# Substitutions in an antibody Fv against a staphylococcal helix-turn-helix protein

The target is a helix-turn-helix domain-containing protein from Staphylococcus.

Target sequence: MQDMQITMRAARVNAGLTQEKASKMLGINADTLSRYEKDNSRIPRNIIAEIPKVYFIDSDNIFFGKETEFFRNLSKENTEENIET

Starting Fv, numbered sequentially along each chain: VH: EVQLVESGGGLVQPGGSLRLSCAASGFTFSSDWMNWVRQAPGKGLEWVGEILSKKHGYTTHYAESVKGRFTISRDDSKNSLYLQMNSLKTEDTAVYYCAREGPPSGYGGFDTRTIDPWGQGTTVTVSS VL: DIVMTQTPLSLSVTPGQPASISCKSSQSLQSGSGLHFLNWVLQKPGQSPQRLIYEISKRDSGVPDRFSGSGSGTDFTLKISRVEAEDVGVYYCMQNVSNLTFGQGTKLEIK

In silico complex, binder last:
């Protein structure tokens, strides 16, 4: 369980922040934050470095990539079965 | 000792393919991001691309000059980084370095990273 | 991509005299909390590149204190207080905010 990750959107909501408030604290506009929440694969390192301070979460626990990919992977894990003899 | 050793360089014709390897030792390869950087004869340093760690989705990014032709991969079980180069052009002639991107001293996570060490380089020559 | 512009591109310095290299970035290289993503790399003749300074001003292990880095935001400077023969090589500023980019390099020679 030490490798659990959540989406960047979930981390913001868990910190009790609207996109408007979070974007101001991160030093970007809200549209930019909205794009990163959908896909943070290109997020600059100087913005990522602020996430632990703004969202109160280690950046290693933030999923890196497309949000739709996160949900697809979550669905695969929930529907996969193991069969043993 | 922290060490990076590139291999796989050589002479290849335009349009050909070549695969470079970078063997890592002396550090936790799986936690670090890796970069390829090249240097054409008599020129400066040019970034080729990067691959992030498993925790960051093995995300790759490429310079526009190589996008669509080069593919970076890694095998954490072998502490190895790879650069697959396809559709090679004469302007791809360079010394290719692998370089680690990680914390400079005991830092965890994402906060500060810097580029060290660099390998010794492997030479790729693309000519007819 | 973030463009890194170095000046001068070549320096010829009498031993014992100071040297100064300027680097400008097309975007800010710092975080909101003051972390800095600006590095200086030295490539000595016939060698691979090696880290010299990270986070604008932090010297790598074994780097003499005659090397100092300063700056903020988009403007950065590397200074050598007293140039020695071993300092010859090409100095690159480099950013790692996003895709790595390098300045064109500054060749330091002894005259």
């Amino acid at each position: 369980m030490q490798d659990m990750q959540i989406t960047m959107r979930a981390a913001r909501v868990n910190a009790g922040l609207t996109q408007e408030k979070a974007s101001k604290m991160l030093g970007i506009n809200a549209d930019t934050l909205s794009r990163y929440e959908k896909d943070n694969s290109r997020i600059p390192r100087n913005i990522i470095a602020e996430i632990p301070k703004v969202y109160f979460i280690d950046s290693d626990n933030i999923f890196f990539g497309k949000e739709t990919e996160f949900f697809r992977n979550l669905s695969k894990e929930n529907t996969e079965e193991n069969i043993e003899t | 000792e922290v060490q990076l050793v590139e291999s796989g360089g050589g002479l290849v014709q335009p349009g050909g393919s070549l695969r470079l390897s970078c063997a890592a030792s002396g550090f936790t390869f799986s936690s670090d991001w890796m970069n390829w950087v090249r240097q054409a004869p008599g020129k400066g340093l040019e970034w080729v691309g990067e691959i992030l760690s498993k925790k960051h989705g093995y995300t790759t990014h490429y310079a526009e000059s190589v996008k669509g032709r080069f593919t970076i991969s890694r095998d954490d079980s072998k502490n190895s980084l790879y650069l697959q180069m396809n559709s090679l052009k004469t302007e791809d002639t360079a010394v290719y370095y692998c370089a680690r991107e990680g914390p400079p001293s005991g830092y965890g996570g994402f906060d500060t990273r810097t580029i060290d060490p660099w390998g010794q380089g492997t030479t790729v020559t693309v000519s007819s | 991509d973030i463009v890194m512009t170095q000046t001068p591109l070549s320096l010829s310095v009498t031993p014992g005299q100071p040297a100064s290299i300027s680097c400008k970035s097309s975007q800010s290289l710092q975080s909101g909390s003051g972390l800095h993503f600006l590095n200086w790399v030295l490539q000595k003749p016939g060698q691979s590149p090696q880290r010299l300074i990270y986070e604008i001003s932090k010297r790598d292990s074994g780097v003499p204190d005659r090397f100092s880095g300063s700056g903020s935001g988009t403007d950065f400077t590397l200074k050598i207080s007293r140039v020695e023969a071993e300092d010859v090589g090409v100095y690159y500023c480099m950013q790692n905010v996003s895709n790595l980019t390098f300045g064109q390099g500054t060749k330091l020679e002894i005259k």

All structures and binding outcomes here are computed, not measured.

## Heavy-chain F110L / light-chain G32Y

Heavy-chain Phe110 rests against target Ile48, and light-chain Gly32 hydrogen-bonds through its backbone to target Glu50. How does F110L/G32Y compare with the starting design?

Result: Predicted affinity increases, and this mutant becomes the reference for further substitutions. Leu110 has no steady contact, while Tyr32 keeps the backbone bond and lies against target Met25, Leu26 and Gly27. That added packing may help, though either substitution could be responsible.

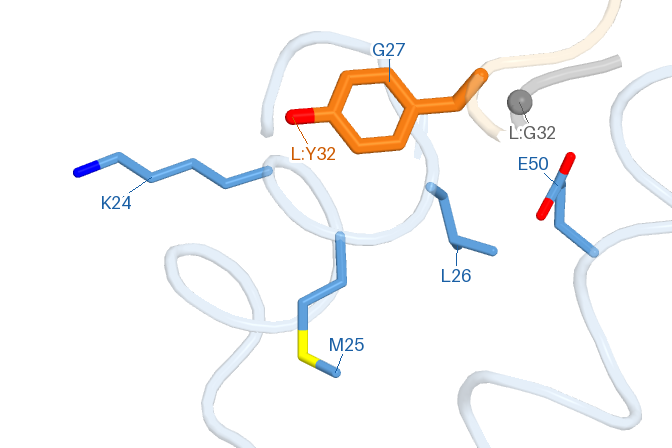
Light-chain G32Y near target Met25, Leu26 and Glu50, with the old residue gray, the new orange and the target blue. In every panel, a dashed line is a polar contact in that particular model; the text counts only contacts that most of the models share.

## Light-chain S31E/S33Y

Light-chain Ser31 and Ser33 both hydrogen-bond to target Glu50, and touch target Asn46 and Lys53 respectively. What do glutamate and tyrosine do here?

Result: The modelled interface deteriorates sharply, and the reference stays. No reliable pose emerges, but Glu31 would plausibly repel target Glu50.

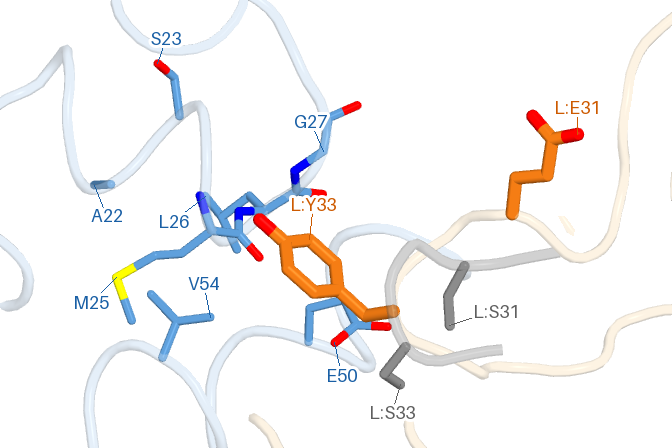
Light-chain S31E/S33Y laid onto the reference pose, near target Met25 and Glu50.

## Heavy-chain E101W / light-chain S33W

Heavy-chain Glu101 forms a salt bridge with target Arg45, while light-chain Ser33 bonds to target Glu50. What if both become tryptophan?

Result: Predicted affinity decreases greatly, and the Fv cannot be placed with confidence. Tryptophan cannot replace the negative charge, and its bulk may crowd either site.

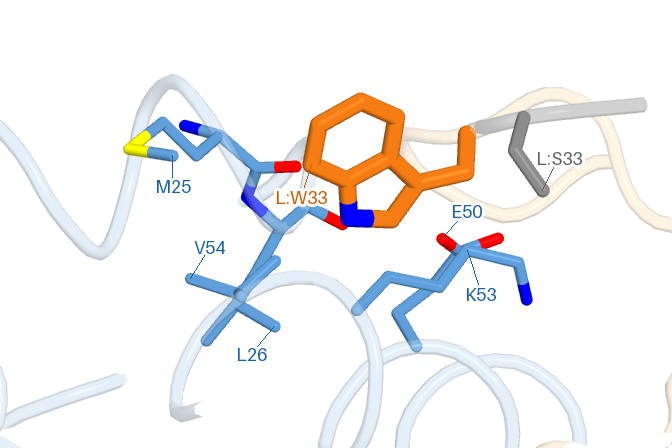
Light-chain S33W laid onto the reference pose, near target Glu50 and Lys53.

## Heavy-chain K55R / light-chain L35M

Heavy-chain Lys55 touches target Asp60 and bonds through its backbone to target Gln5. Light-chain Leu35 grazes target Ala49, Glu50 and Lys53. How does the conservative K55R/L35M fare?

Result: Predicted affinity decreases. Arg55 adds hydrogen bonds to the target backbone at Asp3 and Asp60, and Met35 meets target Ala49, while heavy-chain His56 loses its packing against target Asp60. These contacts do not readily explain the decline.

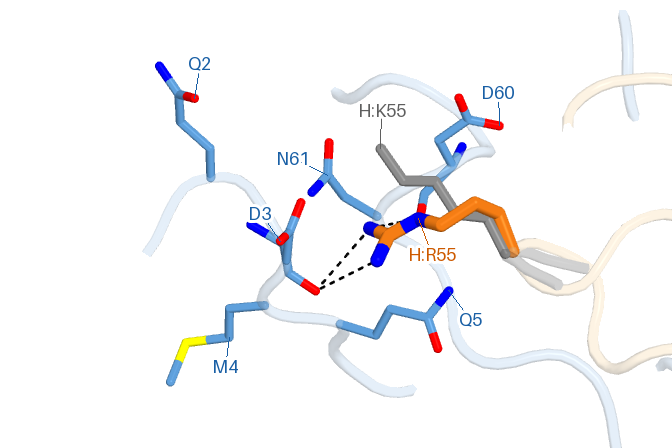
Heavy-chain K55R with target Asp3, Gln5 and Asp60.

## Heavy-chain L110Y / light-chain S33Y

Heavy-chain Leu110 lacks a steady partner, whereas light-chain Ser33 contacts target Glu50 and Lys53. What follows from tyrosine at both positions?

Result: The modelled interface deteriorates. Tyr110 only brushes target Pro52 and Lys53. Tyr33 retains contact with target Lys53 but gives up the hydrogen bonds to target Glu50, a likely cost.

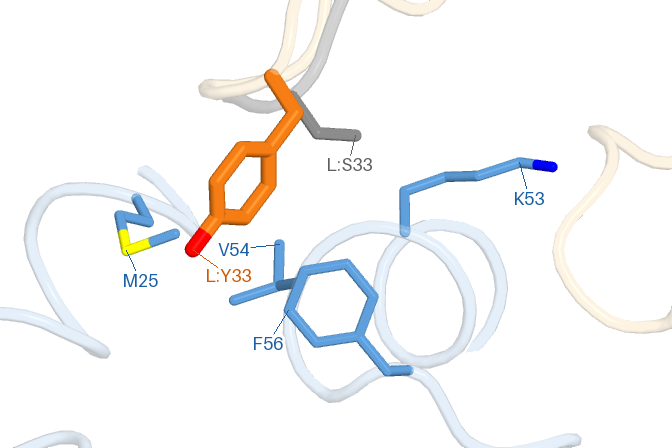
Light-chain S33Y near target Lys53 and Val54, with the old binder laid onto the new pose.

## Heavy-chain H56L / light-chain Y32G

Heavy-chain His56 hydrogen-bonds to target Ser59 and touches target Asp60 and Phe64. Light-chain Tyr32 covers target Met25 to Gly27. What is the effect of H56L/Y32G?

Result: Predicted affinity decreases steeply, with no dependable pose. Leucine's side chain cannot hydrogen-bond and glycine has no ring to pack, so both may contribute.

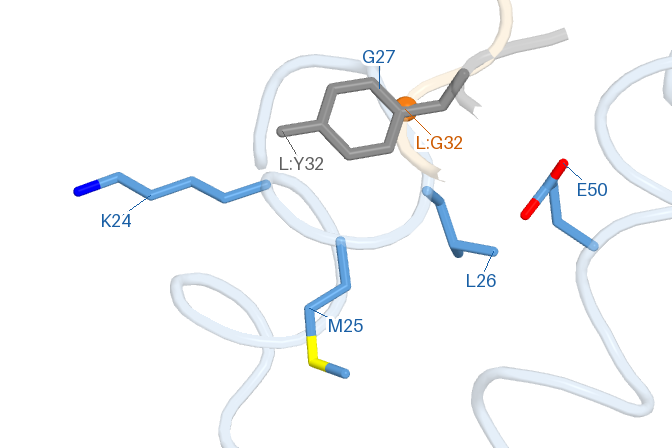
Light-chain Y32G beside target Met25, Leu26 and Gly27.

## Heavy-chain D111S / light-chain N99S

Heavy-chain Asp111 skims target Ala49 and Lys53, and light-chain Asn99 just reaches target Arg42. What happens with serine at each?

Result: Predicted affinity is essentially unchanged, so the reference stays. Ser111 has no steady contact and Ser99 grazes target Arg45, suggesting that both positions are peripheral.

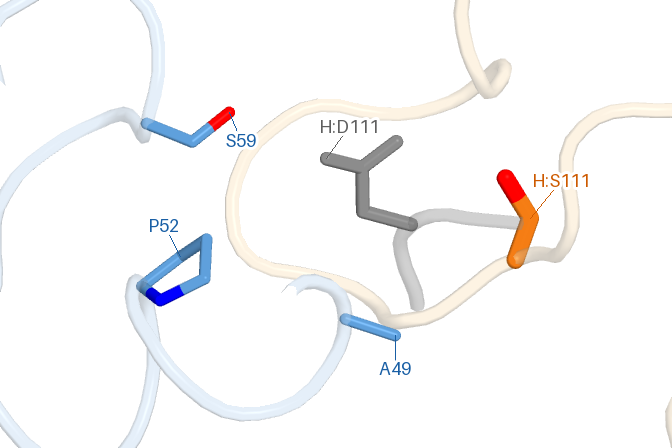
Heavy-chain D111S with target Ala49, Pro52 and Ser59.

## Light-chain N96R/V97I

Light-chain Asn96 lightly touches target Arg45. Light-chain Val97 bonds to that arginine backbone to backbone and rests on target Asn46. How does N96R/V97I compare?

Result: The modelled interface deteriorates. Ile97 preserves valine's contacts, but Arg96 sits against target Arg45, making repulsion between positive charges a likely cause. Light-chain Gln30 also loses its backbone bond to target Asn46.

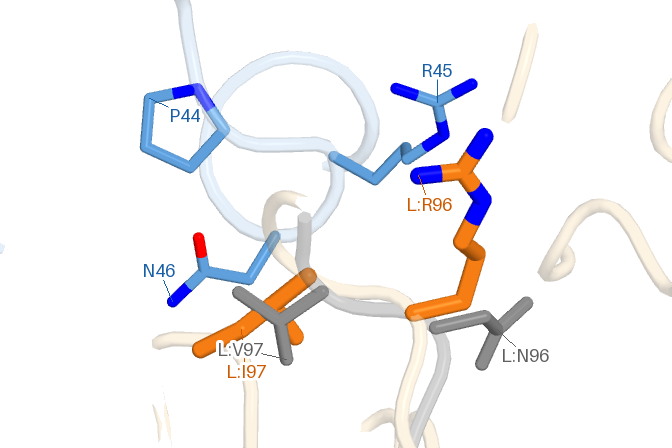
Light-chain N96R/V97I beside target Pro44, Arg45 and Asn46.

## Heavy-chain E101Y / light-chain S33Y

Heavy-chain Glu101 pairs with target Arg45, and light-chain Ser33 with target Glu50. What if tyrosine replaces each?

Result: There is a large decrease in predicted affinity. Tyr101 hydrogen-bonds to target Arg45, but a neutral partner probably compensates poorly for a salt bridge. Tyr33 touches target Lys53 and Val54 without bonding to target Glu50.

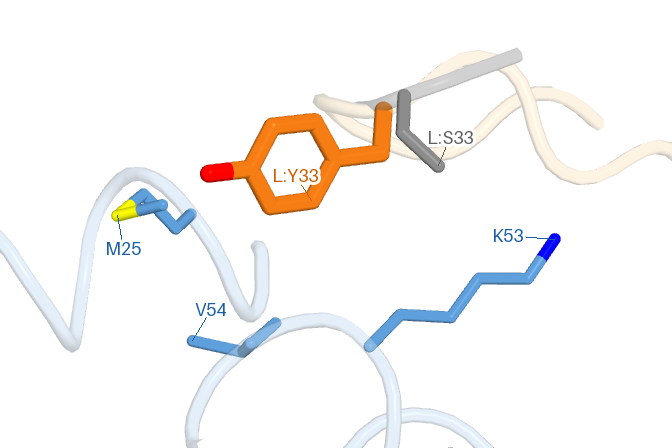
Light-chain S33Y near target Met25, Lys53 and Val54, with the old binder laid onto the new pose.

## Heavy-chain H56R / light-chain V97L

Heavy-chain His56 contacts target Ser59, Asp60 and Phe64, while light-chain Val97 meets target Arg45 and Asn46. Where does H56R/V97L lead?

Result: The modelled interface deteriorates severely. Without a trustworthy pose, contacts cannot explain why.

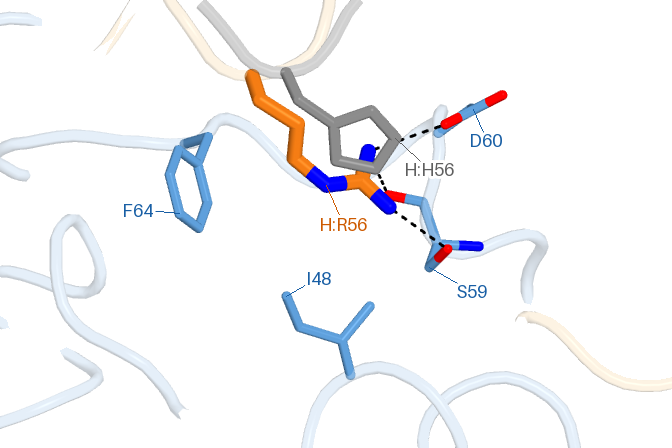
Heavy-chain H56R with target Ser59, Asp60 and Phe64.

## Heavy-chain H56R / light-chain F37W

Heavy-chain His56 bonds to target Ser59, and light-chain Phe37 lies against target Arg45 and Asn46. How does H56R behave alongside F37W?

Result: Predicted affinity decreases sharply, even though Arg56 keeps that bond and gains a salt bridge with target Asp60. Trp37 touches target Asn46 and Ala49 but no longer Arg45. Either larger residue may fit poorly, although the contacts leave the cause unclear.

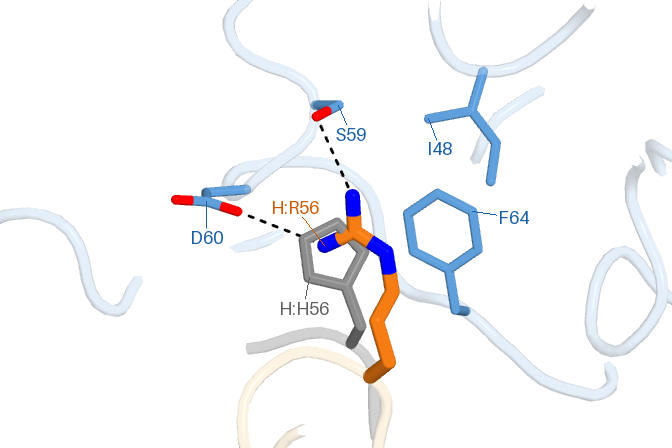
Heavy-chain H56R among target Ile48, Ser59, Asp60 and Phe64.

## Heavy-chain E101G / light-chain S33N

Heavy-chain Glu101 balances the charge of target Arg45, and light-chain Ser33 holds target Glu50 through both backbone and hydroxyl. What does E101G/S33N do?

Result: The modelled interface deteriorates greatly. Gly101 loses the salt bridge, and Asn33 bonds to target Glu50 only through its backbone. The pose shifts and heavy-chain His56 loses target Ser59 and Asp60, suggesting that the removed interactions help position the Fv.

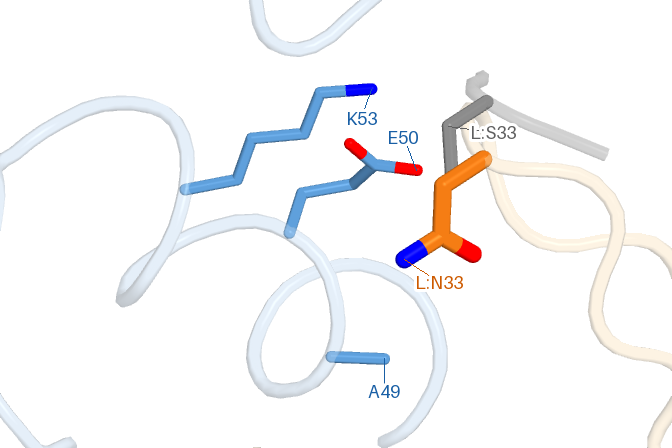
Light-chain S33N beside target Ala49, Glu50 and Lys53.

## Light-chain S33Y/L35W

Light-chain Ser33 bonds to target Glu50, on a helix that light-chain Leu35 only grazes. How do two aromatic residues fare here?

Result: Predicted affinity decreases markedly, and the pose is uncertain. The rings may crowd the helix and disrupt the loop's hydrogen bonds.

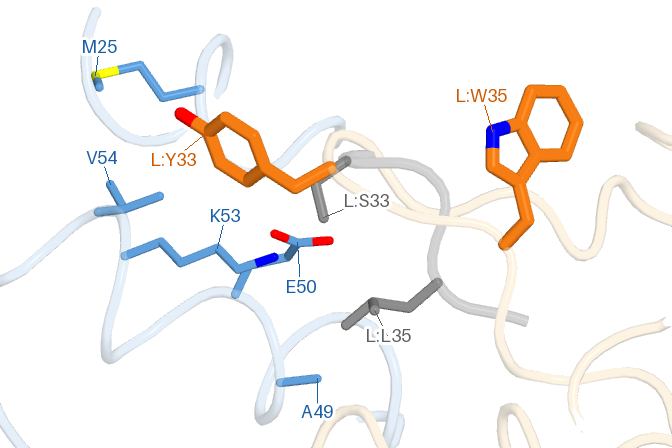
Light-chain S33Y/L35W with target Ala49, Glu50 and Lys53.

## Light-chain Y32S/V97W

Light-chain Tyr32 covers target Met25 to Gly27 and bonds to target Glu50. Light-chain Val97 contacts target Arg45 and Asn46. What comes of shrinking the first to serine and enlarging the second to tryptophan?

Result: Predicted affinity increases greatly, making this mutant the reference, with heavy-chain Leu110 retained. Ser32 hydrogen-bonds to the backbone of target Met25. Trp97 keeps valine's contacts and adds backbone bonds to target Asn46. Heavy-chain Asn35 gains a bond to target Arg45, although light-chain Gln30 and Ser31 lose target Asn46. Tryptophan may seat the loop backbone more favorably, but its effect cannot be separated from serine's.

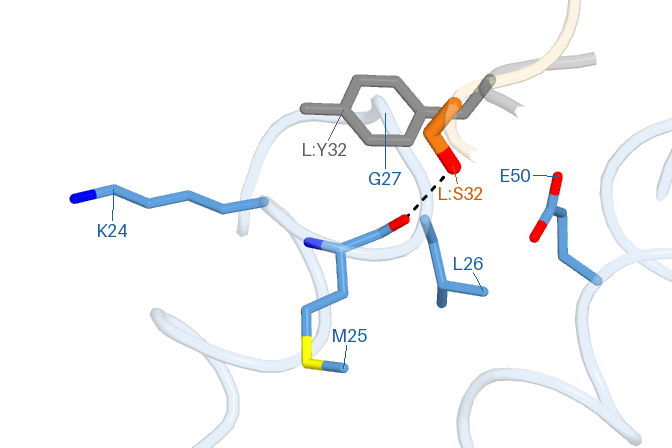
Light-chain Y32S near target Met25, Leu26 and Glu50.

## Heavy-chain L110F / light-chain S32G

Heavy-chain Leu110 now rests on target Pro52, and light-chain Ser32 bonds to target Met25. What if both return to their starting identities?

Result: The modelled interface deteriorates substantially. Phe110 touches target Pro52 and Lys53, while Gly32 bonds to target Glu50 instead of Met25. Light-chain Trp97 loses a backbone bond to target Asn46, so its fit may depend on these positions.

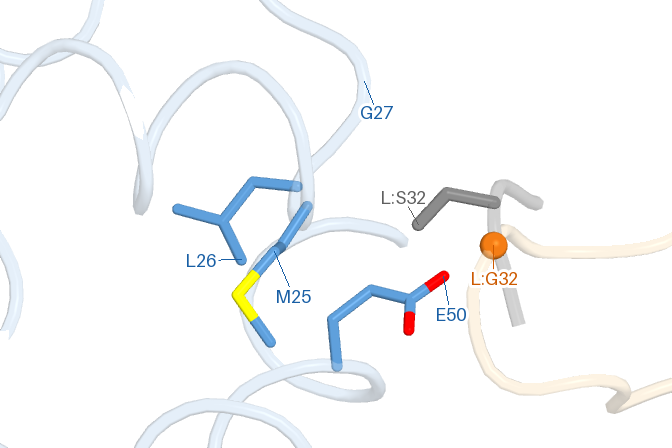
Light-chain S32G with target Met25 and Glu50.

## Light-chain S32L/S33R

Light-chain Ser32 and Ser33 hydrogen-bond to target Met25 and Glu50 respectively. How do leucine and arginine compare?

Result: Predicted affinity decreases. Leu32 merely brushes those target residues, and Arg33 lies against target Lys53 without forming a salt bridge to target Glu50. The lost hydrogen bonds probably account for the decline.

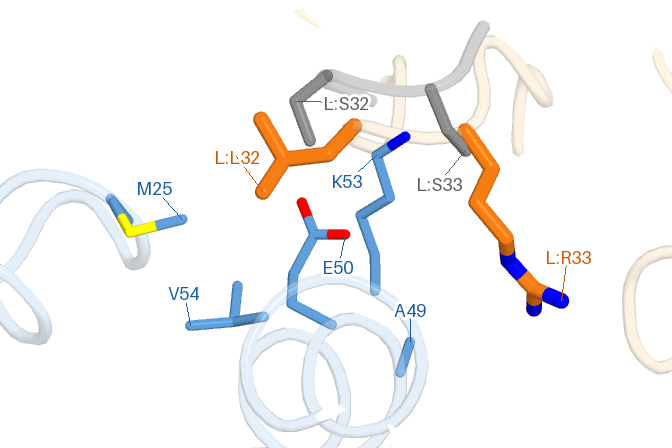
Light-chain S32L/S33R near target Met25, Glu50 and Lys53, with the old binder laid onto the new pose.

## Heavy-chain L110K / light-chain W97Y

Heavy-chain Leu110 touches target Pro52, and light-chain Trp97 pairs its backbone with target Arg45 and Asn46. What does L110K/W97Y bring?

Result: A large decrease in predicted affinity follows. Lys110 finds no steady partner, and Tyr97 keeps target Asn46 but loses the bond to target Arg45. Lost nonpolar packing, reduced backbone pairing or both may be responsible.

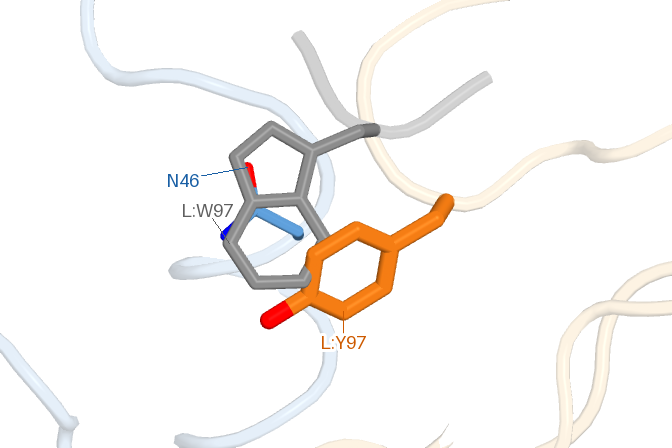
Light-chain W97Y beside target Asn46.

## Heavy-chain H56G / light-chain W97V

Heavy-chain His56 contacts target Ser59 and Phe64, while light-chain Trp97 bonds to target Arg45 and Asn46. What happens with the smaller glycine and valine?

Result: The modelled interface deteriorates sharply, and the pose shifts. Gly56 scarcely reaches target Phe64, and Val97 retains only the backbone bond to target Arg45. Loosening two separate sites probably lets the Fv move.

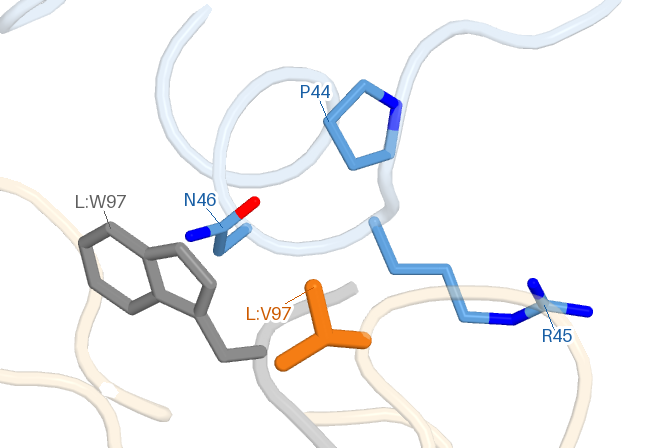
Light-chain W97V with target Pro44, Arg45 and Asn46.

## Heavy-chain F110L with light-chain G32S/V97W

The best design overall is the reference established by Y32S/V97W. It differs from the start by heavy-chain F110L and light-chain G32S/V97W, with far higher predicted affinity and a confidently modelled interface.

Final sequence: VH: EVQLVESGGGLVQPGGSLRLSCAASGFTFSSDWMNWVRQAPGKGLEWVGEILSKKHGYTTHYAESVKGRFTISRDDSKNSLYLQMNSLKTEDTAVYYCAREGPPSGYGGLDTRTIDPWGQGTTVTVSS VL: DIVMTQTPLSLSVTPGQPASISCKSSQSLQSSSGLHFLNWVLQKPGQSPQRLIYEISKRDSGVPDRFSGSGSGTDFTLKISRVEAEDVGVYYCMQNWSNLTFGQGTKLEIK

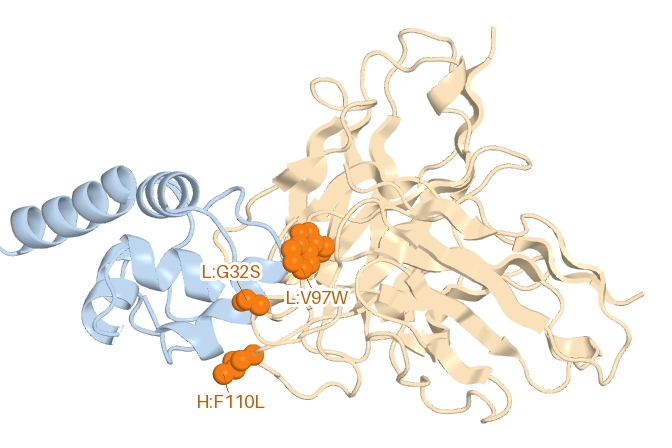
The final complex, with the target pale blue, the binder pale orange and side chains that differ from the start as orange spheres.

## What this target wants from a binder

The predictions favor acidic and polar partners around target Arg45: heavy-chain Glu50 and Glu101 supply salt bridges, and heavy-chain Asn35 a hydrogen bond. They also favor tryptophan at light-chain 97, where the backbone pairs with target Arg45 and Asn46.

Small hydroxyl side chains appear to suit light-chain 31 to 33, bonding to target Glu50 and the backbone of target Met25. Heavy-chain His56 offers both a hydrogen bond to target Ser59 and a ring against target Phe64, while heavy-chain Leu110 provides modest nonpolar contact with target Pro52.

The predictions disfavor removing the charge at heavy-chain 101, replacing heavy-chain His56, enlarging light-chain Ser33, or placing like charges beside target Arg45 or Glu50. Added contacts alone do not ensure higher predicted affinity. Because every mutant combines two substitutions, these preferences for individual positions remain inferences.